# Nanobody design review: methylmalonyl-CoA epimerase

Target, methylmalonyl-CoA epimerase: MTIDHVAIVVKDLDATLRFYTETLGFTELYREVIYDQGVEAVGLKAGDSSVELLLPLNETSPVARYRGDAATKLHHTAYRVADIEAALRALKEKGVALIDERPRRGAHGNLIAFLHPKSTGGVLIELCQPSRTRSPE

Starting nanobody, numbered sequentially along the chain: QVQLQESGGGLVQSGGSLRLSCAASRNIFSFDEIGWYRQAPGNQRELVASIIAAILKYYVDSVKGRFTISRDIAENTVYLQMNSLNPEDTAVYYCKGEIREGGTLYEYWGKGTQVTVSS

The predicted pose of the binder on its target:
Amino acid sequence: MTIDHVAIVVKDLDATLRFYTETLGFTELYREVIYDQGVEAVGLKAGDSSVELLLPLNETSPVARYRGDAATKLHHTAYRVADIEAALRALKEKGVALIDERPRRGAHGNLIAFLHPKSTGGVLIELCQPSRTRSPE
Amino acid sequence: QVQLQESGGGLVQSGGSLRLSCAASRNIFSFDEIGWYRQAPGNQRELVASIIAAILKYYVDSVKGRFTISRDIAENTVYLQMNSLNPEDTAVYYCKGEIREGGTLYEYWGKGTQVTVSS
Repeated sequence: MTIDHVAIVVKDLDATLRFYTETLGFTELYREVIYDQGVEAVGLKAGDSSVELLLPLNETSPVARYRGDAATKLHHTAYRVADIEAALRALKEKGVALIDERPRRGAHGNLIAFLHPKSTGGVLIELCQPSRTRSPE
Repeated sequence: QVQLQESGGGLVQSGGSLRLSCAASRNIFSFDEIGWYRQAPGNQRELVASIIAAILKYYVDSVKGRFTISRDIAENTVYLQMNSLNPEDTAVYYCKGEIREGGTLYEYWGKGTQVTVSS
């Protein structure tokens, strides 16, 4: 299990993107509008992982209100798993509270599921099974 | 300084409905988690339903399909709609909010509201 991404809600996508790409040296991997979450997601390559910037599509969305007036706010961390259904079964057997007992579709055809923060010390954790295409080394 | 105040509890017959309200002193979307716990006599408090990171909803299995958590922006209030109540739902219901700031997890609790379901 490795880190897949860190998701950060942003207010000014252009300014934040410049900081990550020009100052920190990250490269853009993808952009995708995720309508059911009300965000535009921009993924930035960080080795085998990514930083995922989430721009709310409008100021009234729940995600925008969650960020509030801050320039950025951490939303969740995500961990890559090979078999998300097996991982969820194992976690449930260990007594971990699951927001999603079954996987749902995420970005890029990935399967995802969230763990409940009461089991993680208050951190919103996503499990992510990549779509059938594996990243090169 | 966060304040949470519950209302809407009471006595109801089995099969009935109640709606609980939790009024918050700060933006209810800013909570990392906000929702409802309950405590029956002699038991520990248990999570009933919550909203996580403003967009994810969670329900304990015993209330799925019967309870619905929702929010009202204008009133800055979280609701718990409780349908098909049975005596096992009798408990004090608490509103709880969690906020993570500077690496510290802060918990805020309301005073509770009694729900009593008669057979």

All structures and binding outcomes here were computed predictions, and none was checked by experiment.

## 1. S30T

Binder S30, in CDR1, only grazed target R65, Y66 and K73. Replacing it with threonine brought a predicted gain, and the variant became the parent sequence. The backbone of T30 formed a hydrogen bond to target K73. Elsewhere, binder E33 began to pack against target H116, while binder N27 lost its hydrogen bond to the backbone of target R65. Threonine's branched side chain may have steadied the loop in a shape suited to the new bond.

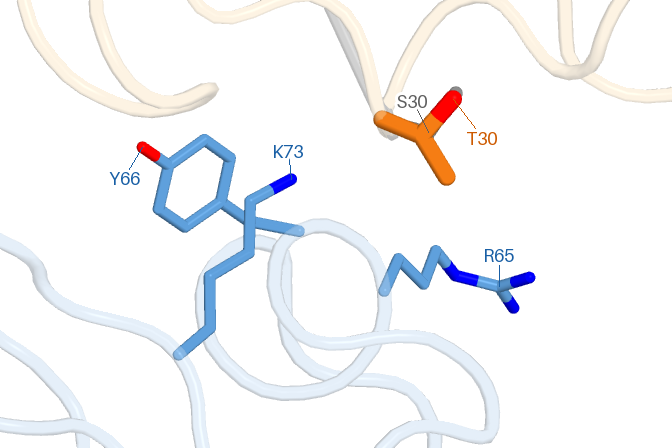
S30T is shown with target R65, Y66 and K73, with the old side chain in gray, the new one in orange and target residues in blue. Only one of the repeated predictions is pictured each time, with dashes for its possible hydrogen bonds; the text counts only contacts that most of the models share.

## 2. I52V

In CDR2, binder I52 rested against target I99, H116, P117 and L124, a largely nonpolar patch. Shortening it to valine left predicted binding about unchanged, and the parent sequence kept I52. Valine reached the same target residues, which suggested that isoleucine's extra carbon added little.

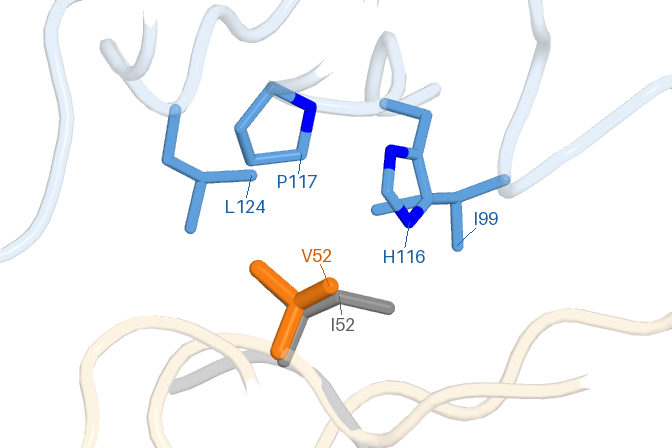
I52V is shown with target I99, H116, P117 and L124.

## 3. L56W

This variant put tryptophan in place of CDR2 residue L56, which lay against the hydrophobic target residues I99, F114 and L124. A large predicted loss followed, so leucine stayed. The variant could not be placed reliably on the target. The rigid indole was probably too bulky for a space that accommodated leucine.

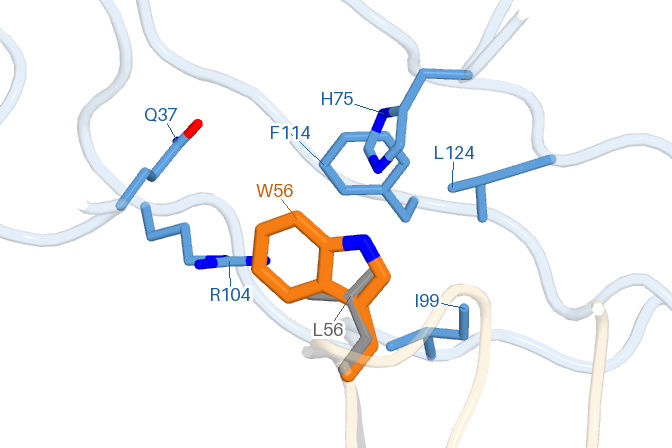
L56W is shown among target Q37, H75, I99, R104, F114 and L124.

## 4. T30W

Binder T30, whose backbone was hydrogen-bonded to target K73, was changed to tryptophan. The predicted loss was large, and T30 was retained. W30 lacked the bond and merely brushed K73.

Other contacts shifted too. Binder E33 lost its packing on target H116, and binder S50 lost its hydrogen bond to the same residue. Binder I55 left target P62 and met Q37 and H75, while the backbone of binder A53 gained a hydrogen bond to target H75. The large ring appeared to have reseated the nanobody, with new contacts that did not make up for the old.

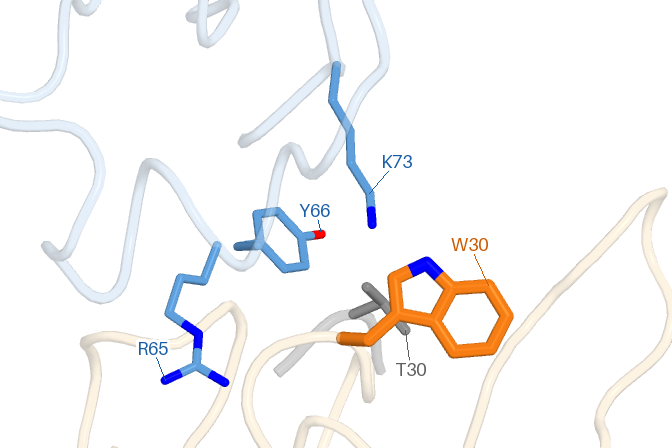
T30W is shown beside target R65, Y66 and K73.

## 5. A53F

The small CDR2 residue A53 sat against target Y66 and H75. Phenylalanine there produced a large predicted loss and was not carried forward. No dependable binding arrangement emerged. Although aromatic rings often pair well with tyrosine and histidine, there may have been room for little more than a methyl group.

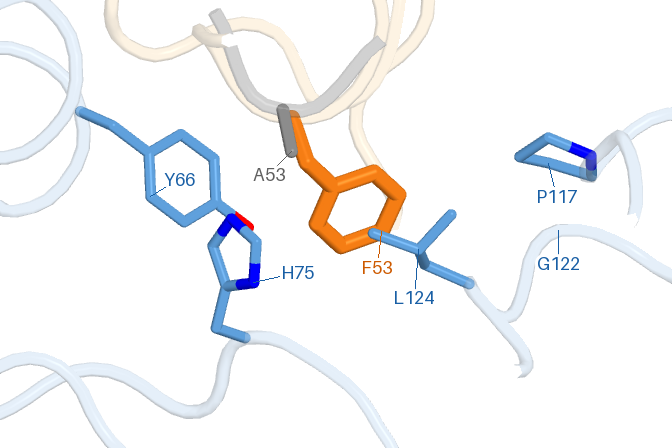
A53F is shown with target Y66, H75, P117, G122 and L124.

## 6. Y58M

Binder Y58, in CDR2, contacted the target loop residues L98 and H116. Its replacement by methionine caused a large predicted loss, leaving the parent sequence as it was. The modelled complex was too uncertain to assign contacts. A flexible nonpolar chain was presumably a poor substitute for tyrosine's broad, flat ring.

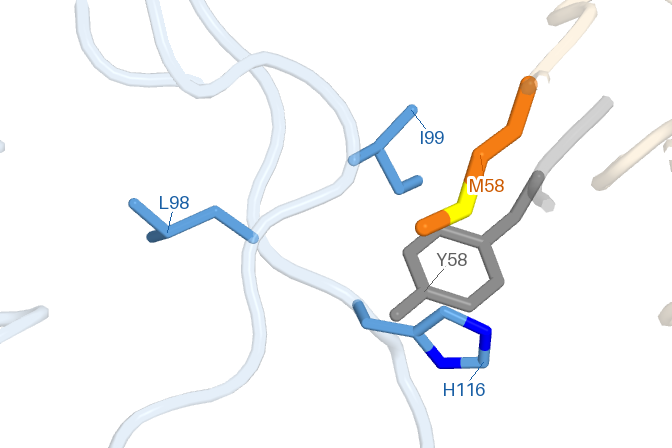
Y58M is shown with target L98, I99 and H116.

## 7. Y58N

The same binder tyrosine, packed against target L98 and H116, was next changed to asparagine. This too was a large predicted loss, and Y58 remained. Again the nanobody had no reliable placement. Since neither a nonpolar chain nor a small polar amide could stand in, the size and shape of the ring probably mattered.

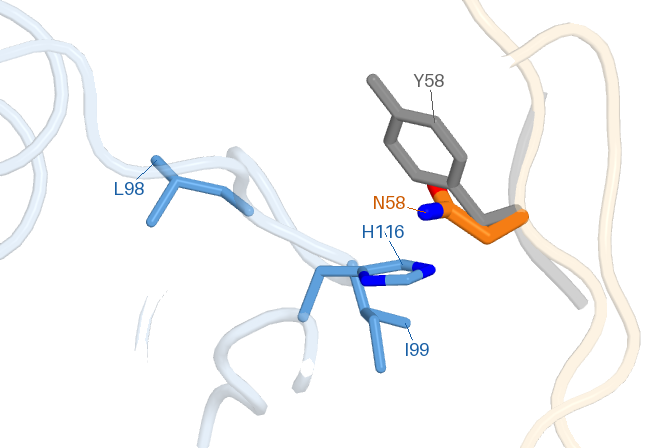
Y58N is overlaid on the parent's pose with target L98, I99 and H116.

## 8. A54M

A54, in CDR2, faced P62 and Y66 on a target helix. Exchanging it for methionine led to a large predicted loss, and alanine was kept. The prediction did not settle on a trustworthy complex. The loop likely ran too close to the helix to admit a longer side chain.

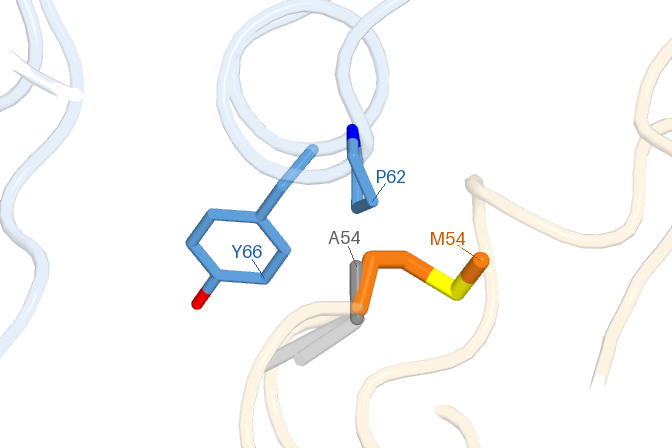
A54M is shown against target P62 and Y66.

## 9. E33D

CDR1 residue E33 both packed against target H116 and hydrogen-bonded to it. Shortening it to aspartate gave a predicted gain, making S30T/E33D the parent sequence. D33 kept the negative charge but hardly reached H116, so the contacts did not explain the improvement.

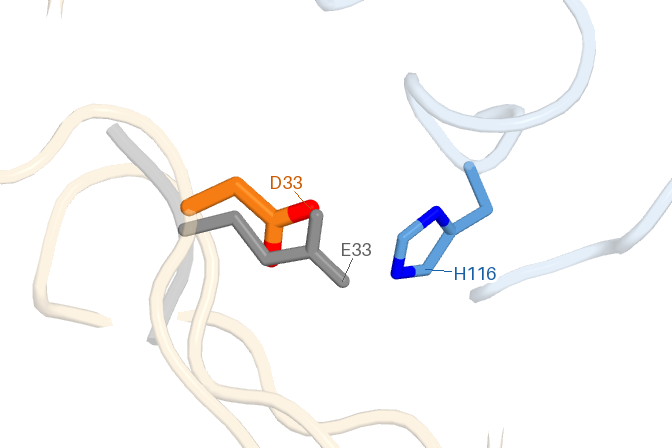
E33D is shown beside target H116.

## 10. D32L

Binder D32, in CDR1, made a hydrogen bond to target Y66. With leucine in its place, the variant showed a large predicted loss and was dropped. Its position on the target was uncertain. Leucine is roughly similar in shape but cannot hydrogen-bond through its side chain, so the missing polar link was a plausible cause.

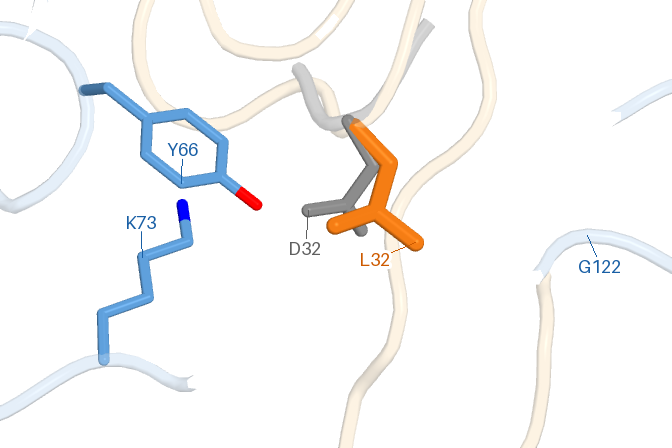
D32L is overlaid on the parent's pose with target Y66, K73 and G122.

## 11. R100L

In the parent sequence, CDR3 residue R100 only skimmed the target loop at G121, G122 and V123. Changing it to leucine resulted in a large predicted loss, so arginine stayed. No convincing complex was obtained. The faint contacts did not account for so large an effect, although leucine may have been ill suited to the polar backbone of this loop.

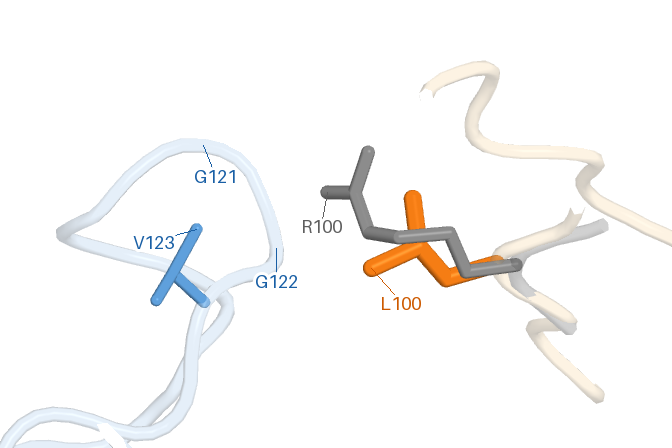
R100L is overlaid on the parent's pose with target G121, G122 and V123.

## 12. I52V

Valine was tried again at binder position 52, now in the S30T/E33D parent sequence, where isoleucine still touched target I99, H116, P117 and L124. The predicted outcome was once more neutral, and I52 was kept. Valine preserved all of those contacts, so the patch appeared to accept either branched side chain.

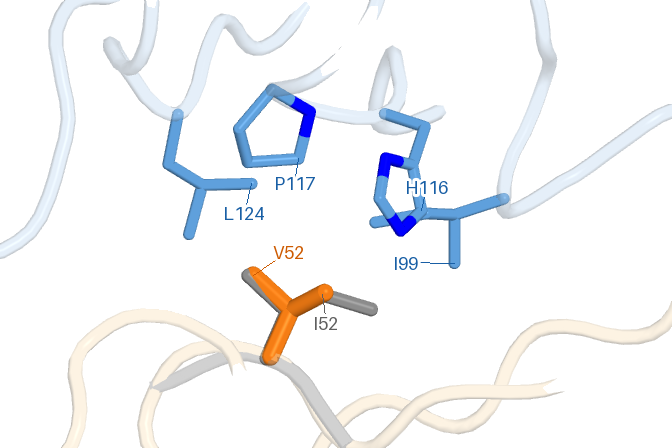
I52V is shown among target I99, H116, P117 and L124.

## 13. I55T

CDR2 residue I55 leaned on the target helix at P62 and V63. A predicted gain came from replacing it with threonine, and the parent sequence became S30T/E33D/I55T. T55 packed against the same residues, so the contacts offered no clear reason. A smaller, more polar side chain may have kept the useful packing while sitting more comfortably near solvent.

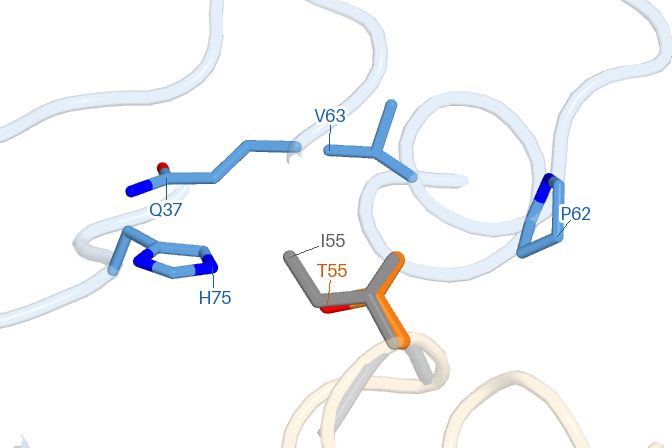
I55T is shown with target Q37, P62, V63 and H75.

## 14. F31I

Binder F31, in CDR1, made only glancing contact with target Y66. Isoleucine at this position registered a predicted loss and was not adopted. Its contact with Y66 was similarly faint, leaving the result unexplained at the interface. The phenylalanine ring may instead have supported the shape of CDR1.

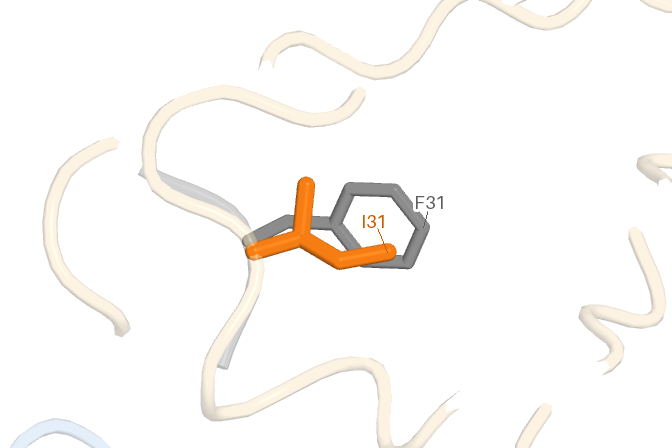
F31I is shown with no target residue near enough to be drawn.

## 15. R100S

In this parent sequence, binder R100 formed a hydrogen bond to the backbone of target G121. Serine in its place gave a predicted loss, and arginine was retained. S100 had no consistent contact with the target. Neither serine nor leucine combines arginine's reach, charge and hydrogen-bond donors, which may explain both losses. The serine loss was milder, though the two replacements were made in different parent sequences.

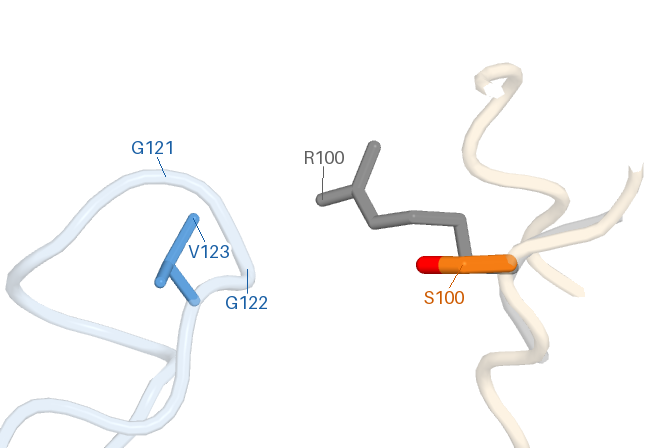
R100S is shown with target G121, G122 and V123.

## Final design and what the predictions favored

The best design was S30T/E33D/I55T, a large predicted gain over the starting nanobody, with a confidently modelled interface.

Final sequence: QVQLQESGGGLVQSGGSLRLSCAASRNIFTFDDIGWYRQAPGNQRELVASIIAATLKYYVDSVKGRFTISRDIAENTVYLQMNSLNPEDTAVYYCKGEIREGGTLYEYWGKGTQVTVSS

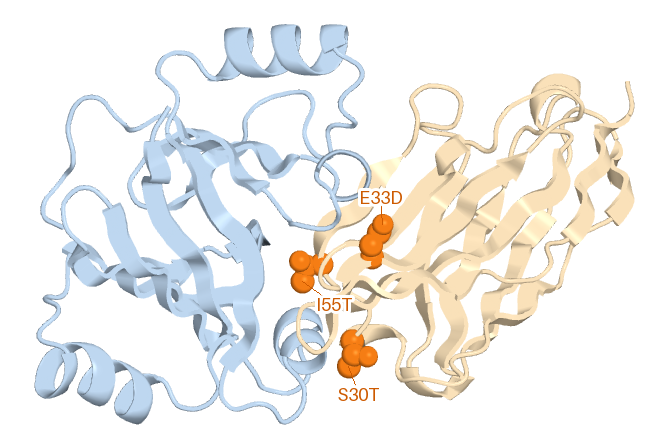
The whole final complex is shown with the target in pale blue, the binder in pale orange and the S30T/E33D/I55T side chains as orange spheres.

CDR2 carried most of the modelled interface. The predictions favored medium aliphatic side chains over the target's hydrophobic patch around I99 and L124: isoleucine or valine at binder position 52 and leucine at 56. Along the target helix bearing P62, V63 and Y66, they favored small binder residues, with alanine at 53 and 54 and threonine at 55. Tyrosine was preferred at binder position 58, against target A97, L98 and H116.

Around this core, the predictions favored binder T30, F31 and D33, along with two polar links: binder D32 to target Y66, and binder R100 to the backbone of target G121.

Other contacts in the final model were never tested by replacement. Binder F29 packed against target P62 and R65, binder L47 against target H116 and K118, and binder I73 against target R65. Binder S50 hydrogen-bonded to target H116. Binder D61 and K64 formed salt bridges with target K92 and E101 respectively, although D61 also lay near the like charge of E101.

The predictions argued against added bulk at binder positions 30, 53, 54 and 56, against removing the rings at 31 and 58, and against giving up D32 or R100. Every predicted gain came from a modest change in side-chain size.